Q: The target is a CULT domain-containing protein from Pseudomonadota.

Target: MQFVLNHYWFKKNEFETDKRFREERKEDLAKERSKKILCKYCKNHITNMDDAILVEDKHTHTFSNPAGYIYTINCYQSAPGCLVAGESTDEFSWFKGYDWQLAFCNSCHEHLGWLFTNGQQFYALISDRLSQDV

Starting nanobody, numbered sequentially: QVQLVESGGGLVQAGGSLRLSCTASGYPFSKLYMAWYRQAPGKERELVAAITSKGRTNYADSVKGRFTISRDNTKNTVSLQMDSLKPEDTAVYYCNAIRQDRGYMGYSMFWGQGTQVTVSS

In silico complex, binder last:
Amino acid sequence: MQFVLNHYWFKKNEFETDKRFREERKEDLAKERSKKILCKYCKNHITNMDDAILVEDKHTHTFSNPAGYIYTINCYQSAPGCLVAGESTDEFSWFKGYDWQLAFCNSCHEHLGWLFTNGQQFYALISDRLSQDV
Amino acid sequence: QVQLVESGGGLVQAGGSLRLSCTASGYPFSKLYMAWYRQAPGKERELVAAITSKGRTNYADSVKGRFTISRDNTKNTVSLQMDSLKPEDTAVYYCNAIRQDRGYMGYSMFWGQGTQVTVSS
């Protein structure tokens, strides 16, 4: 029974692949760090510049809420640094056909924006509550 | 006007357990997003655990596997079961509620007075 042969082959290939993978990963992590989007208040990692998307042909939108407060928001495909709260609702939604929920920093709990959903999803994050890690 | 009343704090030896409780009133509890925060002397307030209206939980890395947040919508309470307590868990613990304000695409945030937890070695 040749139980050990697959272990030897796997370990040898894993060693050579692991060295190259670690060198490539260091370069990728450095690039990702330079592209990070942080919570302005606590510097928690919220999303990445590579997650930026266009919604209705724009990355950046300016809207008012029903009380007249003005928000400038940036759109992102994902925001793993956000904690989503509240019921999904389309009331006063800025994007036709989308429901919204609140999005908070998952570290300091500051309000950063909204999650919009309609089978697909994106985050609209308030631009002056974010910072870039340069 | 959401009102929050905490209980269950106190002094406990390291490795022991405490259960914090928070009762909410003044708004339908099943619609509130609930959390526990803590603040140790000389440190900033930090999120410990949160539970959504639908029961999804989130925990600080420092308490994962030791603390359990839960809610009872029939009693309007959120609880924090704290097991395997360490001296670094010593802090004032605050109950927090978020009420979604649909009319503003926003929220209101409410705090309890806090309850002291002291873990002695």

A: Every structure and outcome here is a computed prediction, not a measurement.

Q: The binder's I98, in CDR3, rests against target F104 and H109. What does I98Y do to the interaction?

A: Nothing notable is predicted, so the starting design remains the reference. Tyrosine keeps the F104 contact without H109, suggesting room for a larger side chain.

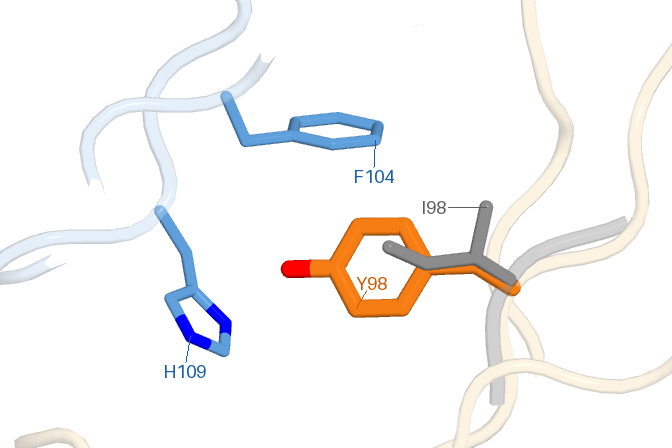
I98Y beside target F104 and H109, with the old side chain gray, the new one orange and the target's residues blue. These views use one predicted model apiece and draw its polar contacts as dashes; the text follows the consensus of the predictions, so the two can differ.

Q: Y33, in the binder's CDR1, contacts target L83, A85 and H109, while D101 in CDR3 grazes target W100. How does Y33W with D101F affect recognition?

A: Predicted recognition suffers, and the binder cannot be placed reliably. Either larger ring might crowd the interface.

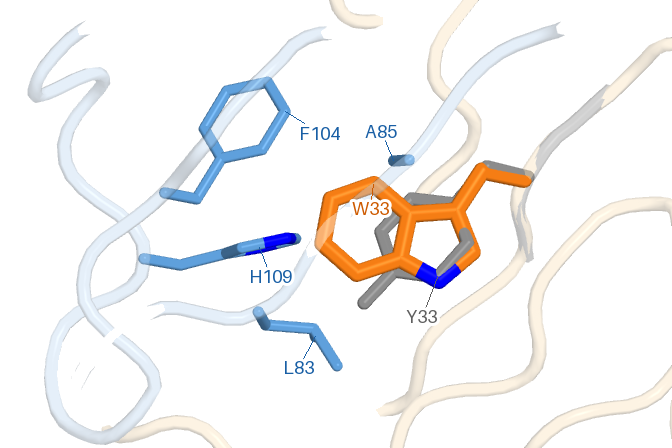
Y33W with target L83, A85, F104 and H109.

Q: The binder's T52, in CDR2, brushes target V84. Its M105, in CDR3, nestles among target F92, W94, W100, W114 and F116, with a backbone hydrogen bond to W114. What is the impact of T52D plus M105T?

A: Predicted binding strength decreases. D52 finds no steady partner, and the binder's R102 loses its salt bridge to target E87. T105 keeps the hydrogen bond but touches only W100 and W114, probably underfilling this aromatic pocket.

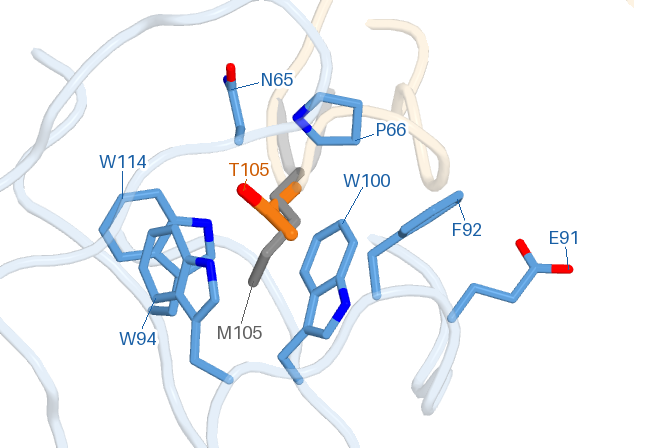
M105T among target F92, W94, W100 and W114.

Q: Would S53G, I98D and M105R help or hurt? The binder's S53, in CDR2, has no steady contact, while I98 lies on target F104 and H109 and M105 fills the pocket.

A: They are predicted to hurt badly, leaving no trustworthy pose. Charges at two hydrophobic contacts are a plausible cause, though no mutation is isolated.

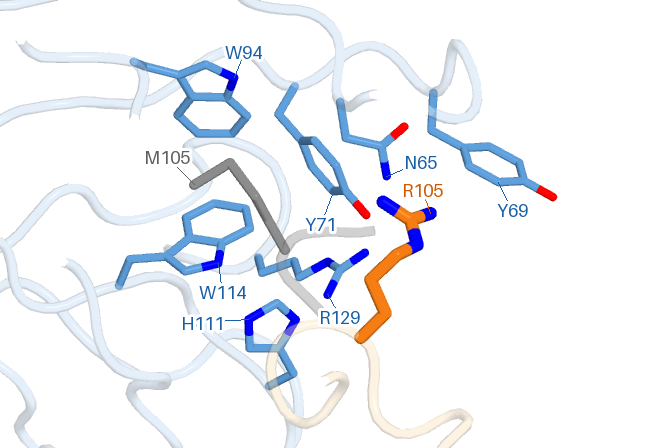
M105R, laid onto the earlier design's pose, near target W94 and W114.

Q: In CDR3, Q100 contacts target G86, W100 and L102 and hydrogen-bonds to E87's backbone. The binder's G103 skims target P66 and F92, and its Y107 covers target L102, F104 and H111. How do Q100K, G103R and Y107M affect the favourability of binding?

A: It falls sharply in the prediction. The pose is too uncertain to show which mutation matters.

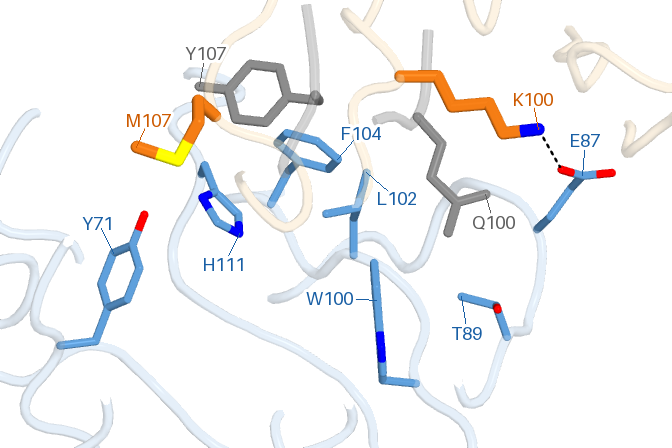
Q100K and Y107M with target E87, W100, L102, F104 and H111.

Q: What does G103T do alone, replacing the glycine that skims target P66 and F92?

A: It tightens the predicted interaction, and this mutant becomes the reference. Threonine packs against F92, probably filling space that glycine leaves empty. Elsewhere, the binder's E44 gains a hydrogen bond to target S107 and its Y37 reaches target L83, although its R102 loses the E87 salt bridge and Y33's contacts shift.

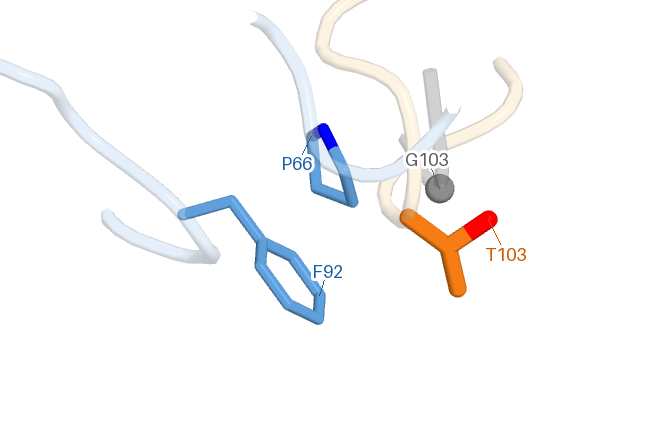
G103T beside target P66 and F92.

Q: The binder's Y33 now touches target A85 and G86, and R102 in CDR3 forms a salt bridge with target E91. How does recognition fare with Y33S and R102M?

A: Predicted recognition suffers greatly. S33 only grazes the target, while M102 touches target T89, E91 and W100 but cannot pair charges. Those losses may outweigh new CDR2 contacts with target E87.

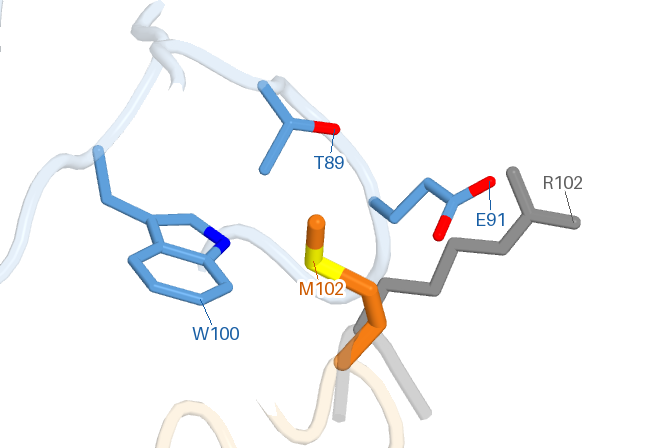
R102M with target T89, E91 and W100.

Q: The binder's Y104, in CDR3, leans on target P66 and A67, and its backbone hydrogen-bonds to target N65. Identify the impact of Y104S.

A: Predicted binding strength decreases. The hydrogen bond survives, but the packing disappears, as do several framework contacts. Serine is probably too small and polar for this patch.

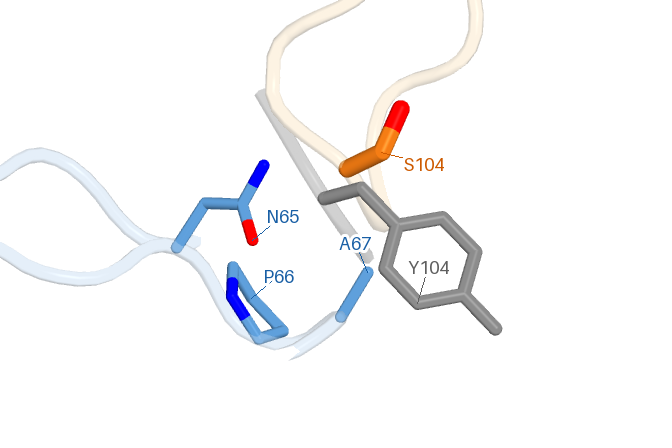
Y104S with target N65, P66 and A67.

Q: Would I98A with R102K help or hurt? The binder's I98 touches target F104, and its R102 pairs with target E91.

A: They hurt greatly in the prediction, and the pose shifts. Lysine keeps the salt bridge, but alanine loses hold of F104. Retaining the charge is not enough here, though either mutation could be responsible.

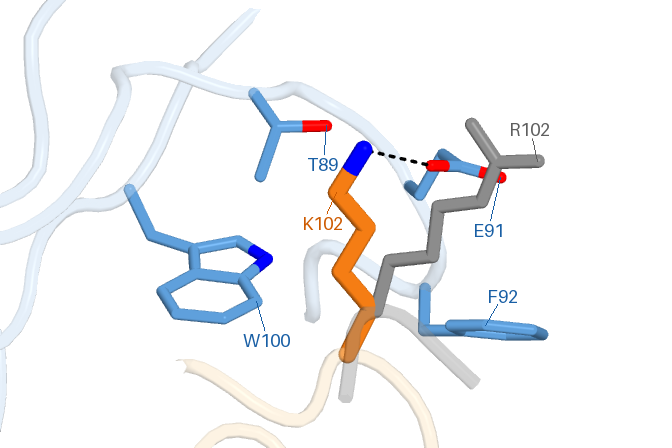
R102K with target T89, E91, F92 and W100.

Q: The binder's Y33 sits on target A85 and G86, and its Y104 on target P66 and A67. How do Y33I and Y104I affect favourability?

A: Computed favourability goes up, and both mutations join G103T in the reference. I33 retains A85, while I104 retains A67 and the backbone bond to N65. Some framework contacts go, but the binder's L47, T52 and N58 gain contacts with target H109, L83 and N106, respectively. Compact hydrophobic side chains may let it seat better, though neither mutation earns the credit alone.

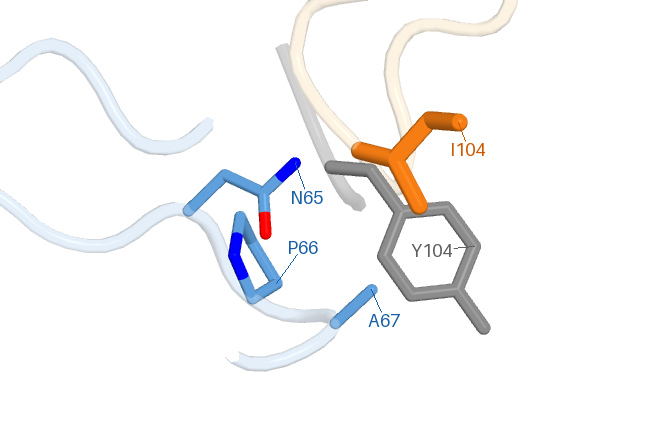
Y104I with target N65, P66 and A67.

Q: The binder's Y107 spans target L102, F104 and H111. Say what Y107Q does.

A: It loosens the modelled interaction. Glutamine loses L102, and its polar amide probably suits this largely hydrophobic surface less than a ring does.

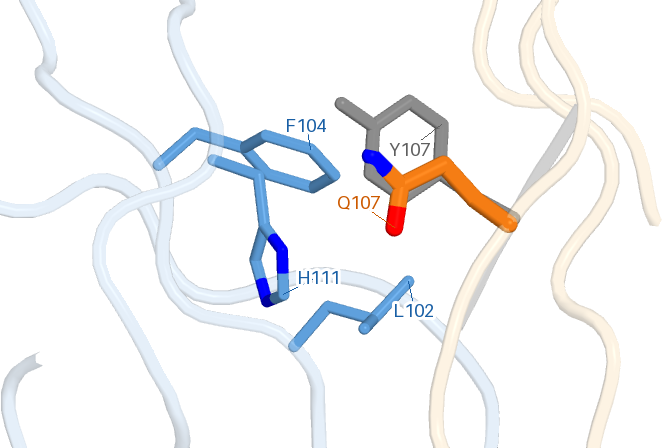
Y107Q with target L102, F104 and H111.

Q: How does recognition respond to I33A with Y107F? The binder's I33 rests on target A85, and its Y107 on target L102, F104 and H111.

A: Predicted recognition suffers. Phenylalanine keeps all of tyrosine's partners, whereas alanine hardly reaches A85, making the smaller residue at 33 the likelier cause.

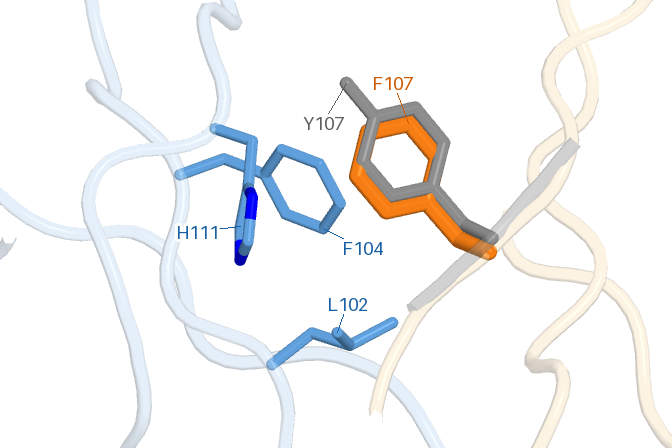
Y107F with target L102, F104 and H111.

Q: What is the impact of Y107T, replacing that same ring over target L102, F104 and H111?

A: Predicted binding strength decreases. Threonine keeps L102 and F104 but misses H111, so it seems too short to span the patch.

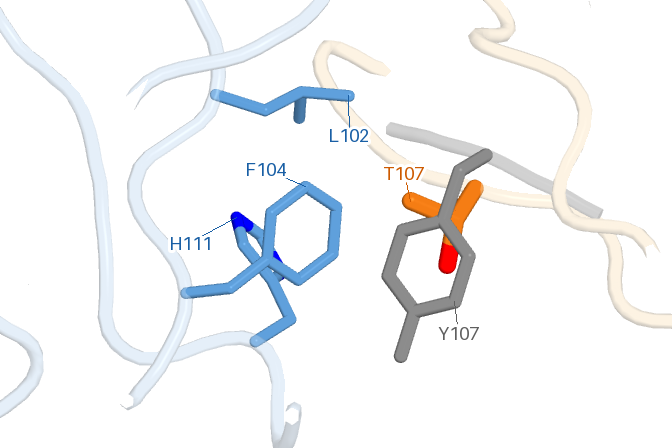
Y107T with target L102, F104 and H111.

Q: Would I33F, I98V and Y107I help or hurt? The old residues touch target A85, target F104, and the L102, F104 and H111 patch, respectively.

A: They are predicted to hurt. V98 and I107 keep the same partners, and F33 adds target L83 and F104, though the binder's L47 loses target H109. These contacts do not clearly explain the decline.

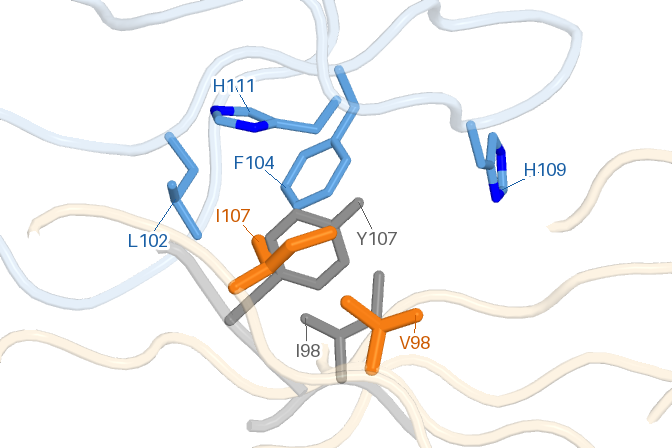
Y107I and I98V with target L102, F104, H109 and H111.

Q: The binder's N58, in CDR2, hydrogen-bonds to the backbone of target N106. Its I98 touches target F104, and Y107 covers its usual patch. How do N58R, I98A and Y107H affect favourability?

A: Computed favourability drops steeply. R58 touches target L83 and N106 without the hydrogen bond, A98 has no steady contact, and H107 loses target L102. These losses may add up.

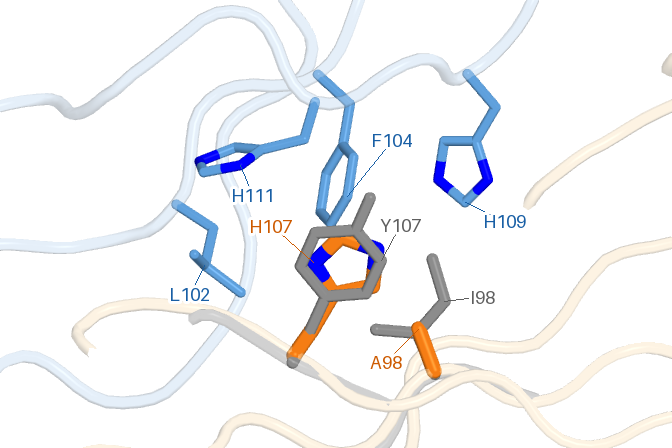
Y107H and I98A with target L102, F104, H109 and H111.

Q: The binder's K54 and T57, in CDR2, have no steady target contact, while Y107 lies across target L102, F104 and H111. What do K54S, T57I and Y107F do?

A: They tighten the predicted interaction, and all three enter the reference. F107 keeps the same partners, suggesting the hydroxyl is dispensable, while S54 and I57 still make no steady contact. The contacts do not reveal the source of the gain.

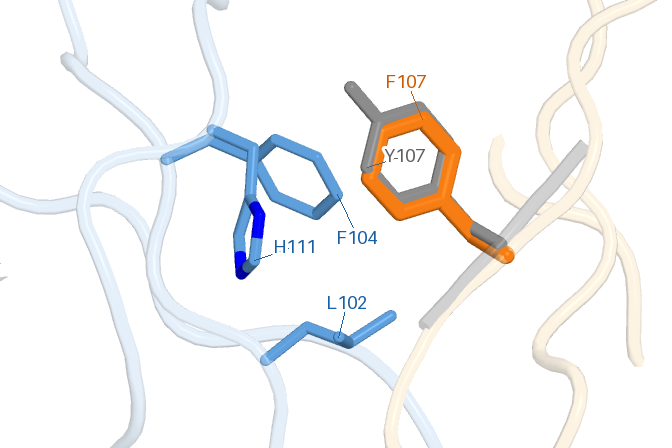
Y107F with target L102, F104 and H111.

Q: The binder's R56, in CDR2, brushes target L83 and V84. How does R56K affect recognition?

A: Predicted recognition looks essentially the same, so the reference keeps arginine. Lysine brushes the same residues, consistent with a peripheral position.

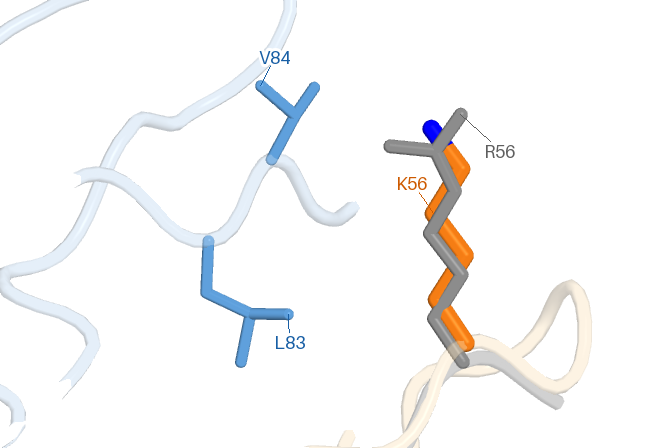
R56K near target L83 and V84.

Q: The binder's D101 only grazes target W100. Identify the impact of D101P.

A: Predicted binding strength decreases sharply, with no reliable pose. Proline restricts the backbone and removes its amide hydrogen, which may distort CDR3 between the contacts made by Q100 and R102.

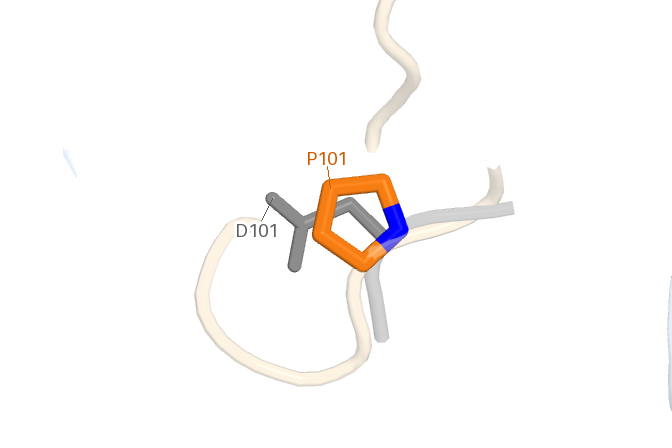
D101P, with no target residue close enough to be drawn.

Q: Which design is best overall?

A: The one carrying Y33I, K54S, T57I, G103T, Y104I and Y107F. Its predicted binding is far better than the starting design's, and its interface is modelled with confidence.

Final sequence: QVQLVESGGGLVQAGGSLRLSCTASGYPFSKLIMAWYRQAPGKERELVAAITSSGRINYADSVKGRFTISRDNTKNTVSLQMDSLKPEDTAVYYCNAIRQDRTIMGFSMFWGQGTQVTVSS

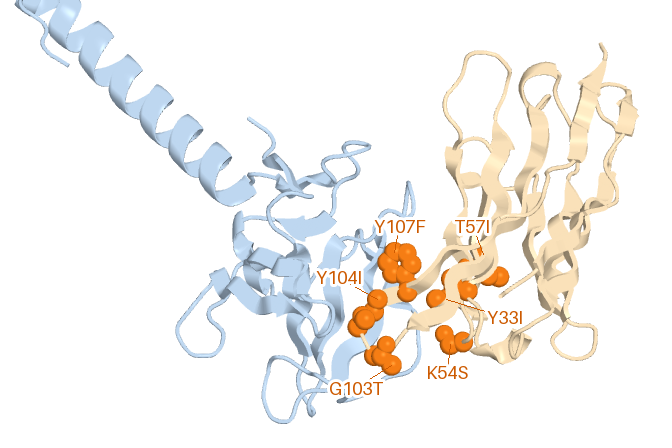
The final complex, with the target pale blue, the binder pale orange and side chains that differ from the start as orange spheres.

Q: What does this target want from a binder?

A: The predictions favour an interface carried by CDR3, with methionine at 105 filling the target's aromatic pocket and an aromatic ring at 107 spanning target L102, F104 and H111. They favour threonine over glycine at 103, and substantial hydrophobic side chains at 98, against target F104, and at 104, against target A67. The best design also keeps Q100 bonded to the backbone of target E87, and R102 paired with target E87 and E91. Outside CDR3, its I33 meets target A85, while Y37 and N58 hydrogen-bond to target H109 and N106.

The predictions argue against serine at binder position 104, glutamine or threonine at 107, and proline at 101. Less certainly, since these mutations come in combinations, they disfavour very small side chains at 33 and 98, replacing R102, and shortening or charging position 105.